A tryptophan sits on a short helix amid a long, winding stretch rich in leucine, proline and aromatic residues. This largely hydrophobic surface is the binding site on the target, a DinB-like domain-containing protein from Acidobacteriota.

Target sequence: MADIVPILEHLARARGGLLSAADAVSRSVWQTPPRSGAWSAAEVIAHLTMVEARITNGAAKLVSGAAPHVPRIKRLHLPVWLAEWRGFRAKTPIPLDPKLVGEKEAMLAGLRELRQRTLGLLEENRERELSAYRWPHPFLGSLDFYQWFRMIAHHEARHTKQILEIVETFQK

Starting minibinder sequence: QYYIKLFKGPINGDLSEEEFKDFFLFLVEVVKKNGGGDPESKEFLKDIKSMSPEELEAYIKYMYGHMKYFIYNYKYGVQ

Modelled complex:
Amino acid sequence: MADIVPILEHLARARGGLLSAADAVSRSVWQTPPRSGAWSAAEVIAHLTMVEARITNGAAKLVSGAAPHVPRIKRLHLPVWLAEWRGFRAKTPIPLDPKLVGEKEAMLAGLRELRQRTLGLLEENRERELSAYRWPHPFLGSLDFYQWFRMIAHHEARHTKQILEIVETFQK
Amino acid sequence: QYYIKLFKGPINGDLSEEEFKDFFLFLVEVVKKNGGGDPESKEFLKDIKSMSPEELEAYIKYMYGHMKYFIYNYKYGVQ
Repeated sequence: MADIVPILEHLARARGGLLSAADAVSRSVWQTPPRSGAWSAAEVIAHLTMVEARITNGAAKLVSGAAPHVPRIKRLHLPVWLAEWRGFRAKTPIPLDPKLVGEKEAMLAGLRELRQRTLGLLEENRERELSAYRWPHPFLGSLDFYQWFRMIAHHEARHTKQILEIVETFQK
Repeated sequence: QYYIKLFKGPINGDLSEEEFKDFFLFLVEVVKKNGGGDPESKEFLKDIKSMSPEELEAYIKYMYGHMKYFIYNYKYGVQ
């Protein structure tokens, strides 16, 4: 039976780091890109919100139905810590939703509300074994339910490093 | 970004199957170098090692096709 406690602990550690980094970004530069073509801290947070929302909402919908059969060849995946590895970059094909970009406190509140939905989904399904629910990540391969939520933690940690670089740029 | 420069930007559907194969095999080496202590990385490397060349080629081709389908549909309005 899958134990969600390590996932919950990892999500909490990643969120602590992210919020600490975001706290260091003053309101005056929250929406200011550190250089041409780069995301501002606001845009990084909007991206994280969009990604977690898609995963949590998609996972909730999928686990309400039957688990699809996935042949062995289609079950291979790269380790999800690669979502944190900064030598890999895939450009998101979806532009940021401009409605997600706003004031620092409001955006962080929205991010916290979303995480409560994510944690709720994990808790609501604690007594189930969901490793049979698999769906593909375009670059990491076929991830099961638990691997997707571990991927969220790694993805968040990746972008924490990006925000810390933004902080350094404006403190120079 | 490291891979932006190597592939003339992020992965956006322009990769050939052969370029994607090279990228995938590079990621296997990254996992070998950086995945120490991670059970998922050990399992991944064990799975890769257990595949015949034909199985690995089939998997890479599947991953390539799925990546292109996802990026195309995402970019051009399916989601």

Every structure and effect here comes from comparing computed interfaces, not from measurement. Each trial places mutations in the binder and compares the result with the template, the best design so far.

The first trial combines V31Y and E40I. Val31 rests on the target's Pro79. Glu40 lies against target residues His77, Pro79 and Val80, hydrogen-bonds to His77 and the Val80 backbone, and forms a salt bridge with Arg150. Given these mutations, the model expects greatly diminished binding and cannot place the binder reliably. Isoleucine cannot replace the carboxylate's polar bonds, though a bulky Tyr31 may also be responsible.

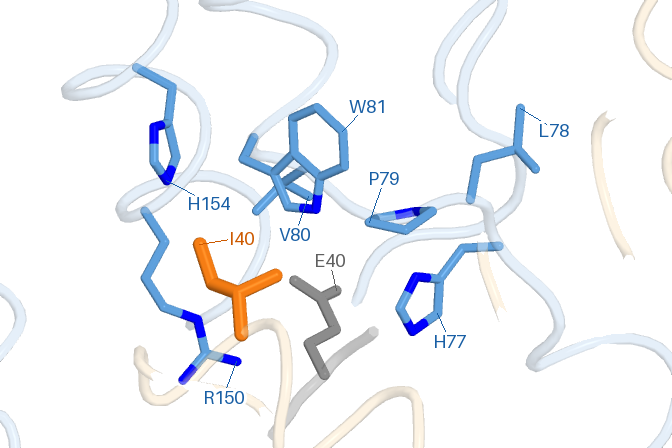
E40I near the target's His77, Val80 and Arg150, with the old side chain gray, the new one orange and target residues blue. Only one of the repeated predictions is pictured each time, with dashes for its possible hydrogen bonds; the text follows the consensus of the predictions, so the two can differ.

The second trial pairs F44L with M63R. Phe44, in helix 3, covers the target's His77, Leu78 and Pro79, while Met63, in helix 4, touches its Gly141. Predicted affinity goes up, and this variant becomes the template. Leu44 settles against the target's Leu76 and Leu78, and Arg63 keeps the Gly141 contact while hydrogen-bonding to the backbone of target Phe139. Glu40 also switches a hydrogen bond from the target's His77 to its Gln147. Either a better hydrophobic fit or the new backbone bond could explain the gain.

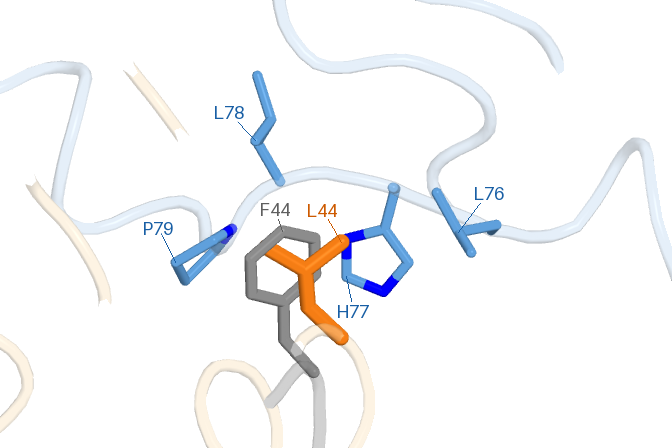
F44L beside target residues Leu76 through Pro79.

Next come E40Y and R63L, replacing the glutamate paired with target Arg150 and the arginine bonded to target Phe139. The model suggests that they severely impair binding, and it finds no convincing arrangement. Tyrosine lacks the negative charge and leucine has no side-chain hydrogen-bond donor, so either loss may matter.

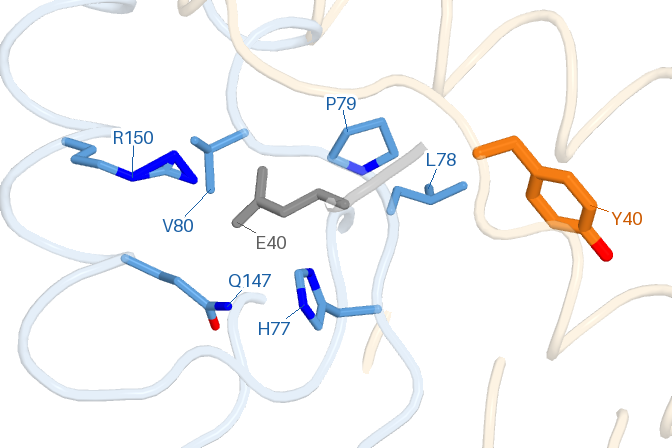
E40Y laid onto the template's pose, near the target's Val80, Gln147 and Arg150.

The fourth trial makes D47G, I48V and V78L. Asp47 leans on the target's Leu76, Ile48 only grazes it, and the binder's Val78 has no lasting contact. Versus the template, this variant is predicted to bind better, and all three mutations are carried forward. Gly47 and Val48 just brush Leu76, and the binder's new Leu78 grazes target Arg54. Removing a charge beside a leucine might help, but the contacts offer no clear explanation.

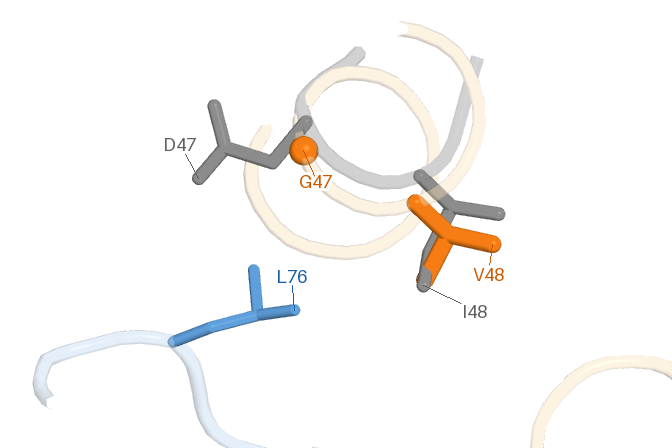
D47G and I48V beside the target's Leu76.

The fifth trial introduces V31A and D38R. Val31 now touches the target's Pro79, Trp81 and Leu82, and Asp38 hydrogen-bonds to that tryptophan. Carrying these mutations, the modelled complex appears less stable, so the template stays. Ala31 reaches only Pro79, and Arg38 lies against Trp81 without the hydrogen bond. Thinner packing and the loss of an acceptor for the indole NH are both plausible causes.

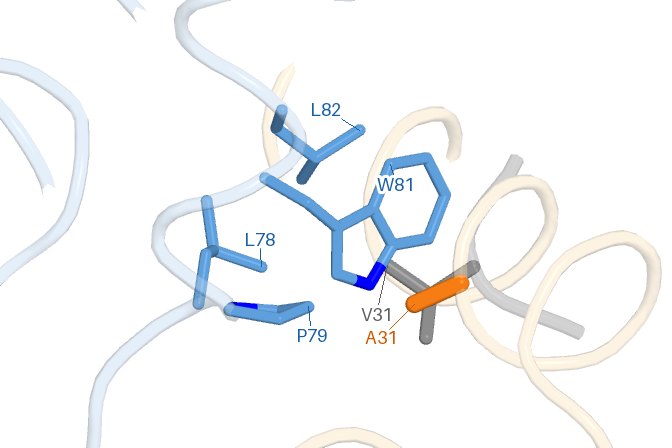
V31A near the target's Pro79, Trp81 and Leu82.

K8R, V30T and Y74R follow. Lys8 makes no steady contact, Val30 sits on the target's Trp85, and Tyr74 meets its Arg54 and Ile94. Given this trio, the model expects essentially unaltered binding, and the template stands. Arg8 remains uninvolved, and Thr30, shaped much like valine, stays on Trp85. Arg74 lies against Arg54 despite their like charges, which suggests a forgiving position.

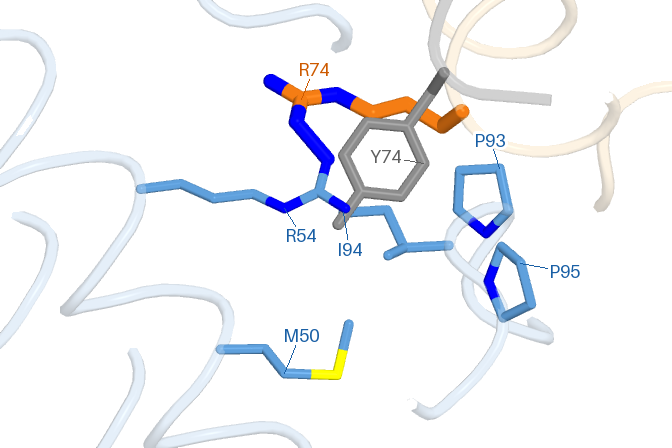
Y74R near the target's Arg54, Pro93 and Ile94.

The seventh trial joins L27Y with Y74V. Leu27, in helix 2, touches the target's Leu78 and Phe88, and Tyr74 still meets its Arg54 and Ile94. Predicted affinity rises, making this the new template. Tyr27 keeps leucine's partners, extends to the target's Leu82, Trp85 and Gly87, and hydrogen-bonds to the backbone at Gly87 and Arg89. Val74 rests on the target's Pro93 and Ile94. A ring that fills hydrophobic space while its hydroxyl satisfies loop backbone seems the likelier source of the gain, although neither mutation is tested alone.

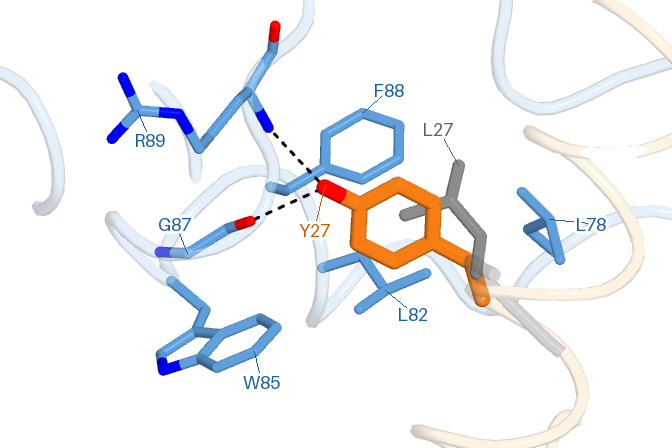
L27Y among the target's Leu78, Leu82, Trp85, Gly87, Phe88 and Arg89.

The eighth trial makes I4Q and H66E. Ile4, in helix 1, has no regular partner on the target, while His66 lies on its Pro136. By the model's estimate, the pair probably makes no difference to binding and is not adopted. Gln4 gains no partner and Glu66 still lies on Pro136, so that contact apparently needs no ring.

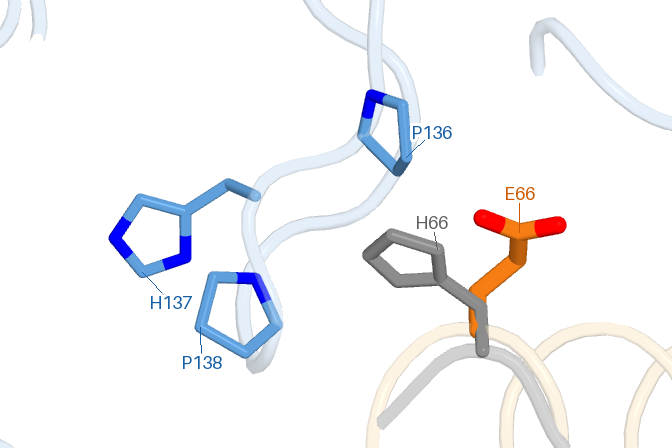
H66E beside the target's Pro136, His137 and Pro138.

H66E returns with K5E, again replacing the histidine on target Pro136, along with a lysine that has no steady contact. Versus the template, this variant is expected to bind about equally well and is set aside. Glu66 keeps the proline contact, and Glu5 stays off the target, which presumably explains why reversing its charge matters little.

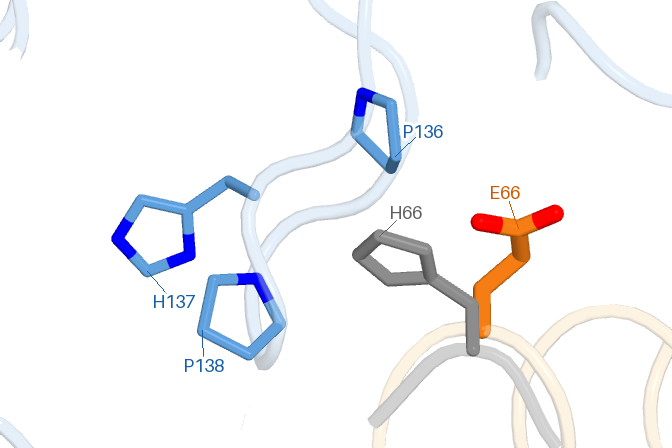
H66E, from the variant with K5E, near target residues Pro136 through Pro138.

The tenth trial combines E40K and Y62S. Glu40 still holds the target's Arg150 and Val80 backbone, and Tyr62 lies along the target's Lys74. Carrying these mutations, the complex is predicted to be far less stable, with no dependable placement of the binder. Lysine would put a positive charge beside Arg150, and serine gives up a broad ring. Three different replacements of Glu40 now coincide with steep predicted losses, which implicates it, though each comes with a second mutation.

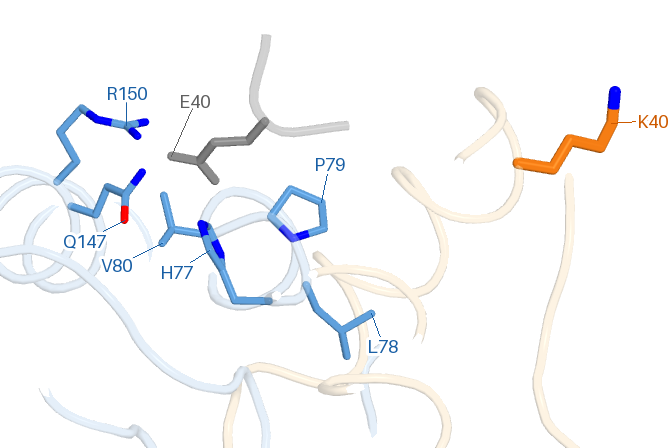
E40K superimposed on the template's pose, near the target's Val80, Gln147 and Arg150.

L44K and Y59R come next. Leu44 contacts the target's Leu76 and Leu78, while Tyr59 covers its Ile73 and Leu76 and hydrogen-bonds to the Leu76 backbone. Given these mutations, the model expects sharply diminished binding and yields no trustworthy complex. Both put positive charges against a hydrophobic patch, where shedding water is likely to be costly, but their shares cannot be separated.

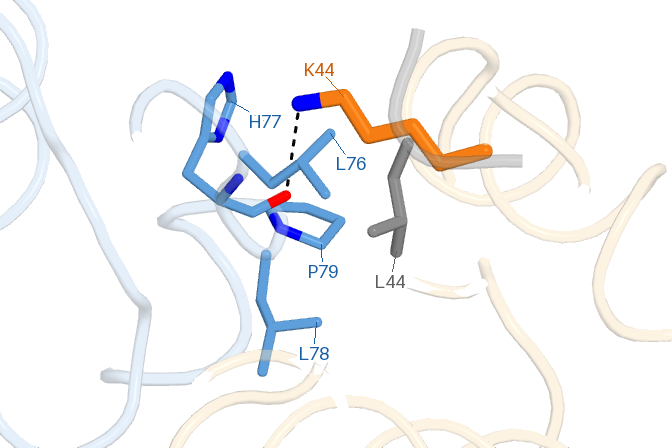
L44K near the target's Leu76 and Leu78.

The twelfth trial gathers K5E, F7Y and K8E in helix 1. Neither lysine engages the target steadily, and Phe7 only skims its Arg89. Predicted affinity stays about the same, as does the template. Tyr7 skims Arg89 in turn, and the glutamates find no partners, consistent with a helix lying mostly outside the interface.

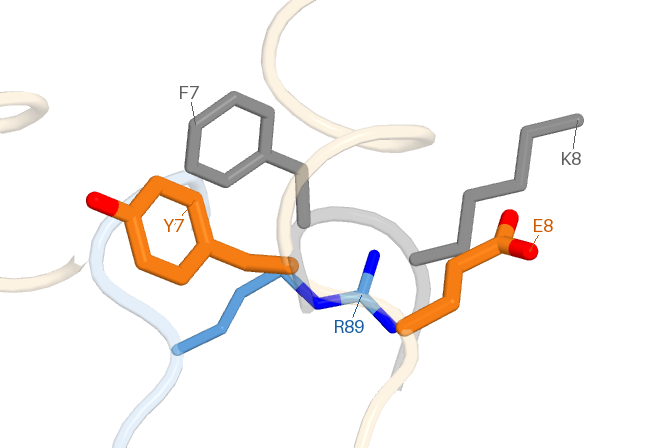
F7Y and K8E, shown with the target's Arg89.

F7Y and K8E are then tried with V31I. Phe7 and Lys8 remain peripheral, whereas Val31 sits on the target's Pro79 and Trp81. In the model, these mutations probably make no difference to binding, and none is kept. Tyr7 and Glu8 behave as before, and Ile31 touches the same residues as valine, so its extra carbon seems to fit without adding much.

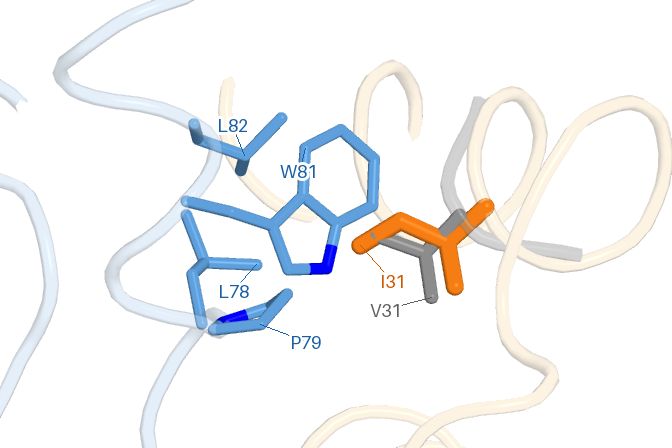
V31I beside the target's Pro79 and Trp81.

The fourteenth trial makes V74Q and Q79E. Val74 rests on the target's Pro93 and Ile94, and the binder's terminal Gln79 brushes target Arg54. Versus the template, the variant is predicted to bind about as well and does not replace it. Gln74 keeps valine's contacts and hydrogen-bonds to Arg54, while Glu79 has no stable partner. The new bond may merely offset other changes, as the binder's Phe70 loses contact with Arg54.

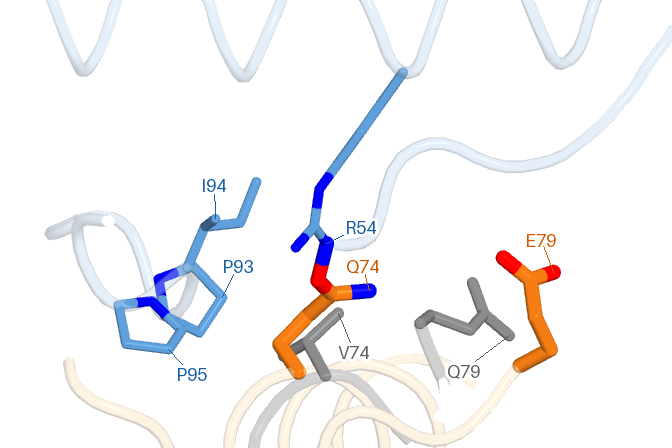
V74Q and Q79E with the target's Arg54, Pro93 and Ile94.

The fifteenth trial pairs E43L with E55W. Glu43 lightly touches the target's Leu76, and Glu55 its Ile73. Carrying these mutations, the modelled complex appears about as stable as the template, which is retained. Leu43 remains marginal. Trp55 does settle on Ile73, but the binder's Met51 loses that contact, so one partner may simply replace another.

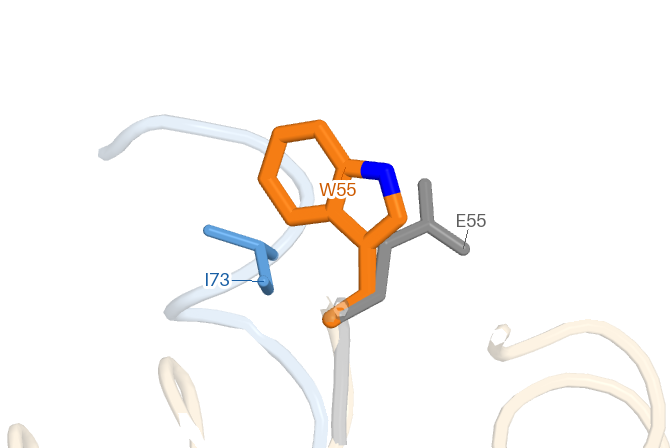
E55W beside the target's Ile73.

The best design overall is the template from the seventh trial, carrying L27Y, F44L, D47G, I48V, M63R, Y74V and V78L. It is predicted to bind far better than the starting design, through a confidently modelled interface.

Final sequence: QYYIKLFKGPINGDLSEEEFKDFFLFYVEVVKKNGGGDPESKELLKGVKSMSPEELEAYIKYRYGHMKYFIYNVKYGLQ

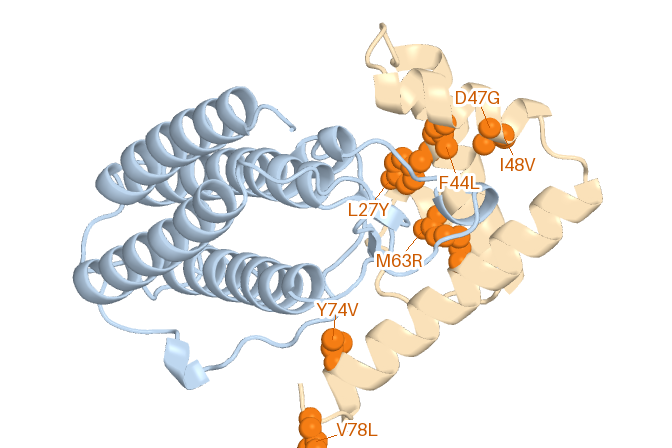
The whole final complex, with the target pale blue, the binder pale orange and side chains that differ from the start as orange spheres.

For this target, the predictions favor hydrophobic packing secured by well-placed polar groups. Keep glutamate at binder position 40, facing the target's Arg150 and Val80 backbone. Tyrosine suits positions 27 and 59, where it both covers nonpolar side chains and bonds to target backbone. Position 44 suits leucine, position 31 valine or isoleucine, and position 63 an arginine reaching the backbone of target Phe139. Asp38 and Tyr62 are worth retaining against the target's Trp81 and Lys74. Binder positions 66 and 74 and the tested sites in helix 1 allow more freedom.

The predictions argue against removing or reversing the charge at position 40, placing positive charges against the target's Ile73, Leu76 and Leu78, and stripping packing or hydrogen bonds from around its Trp81. Because the mutations come in groups, these preferences remain inferences about individual positions.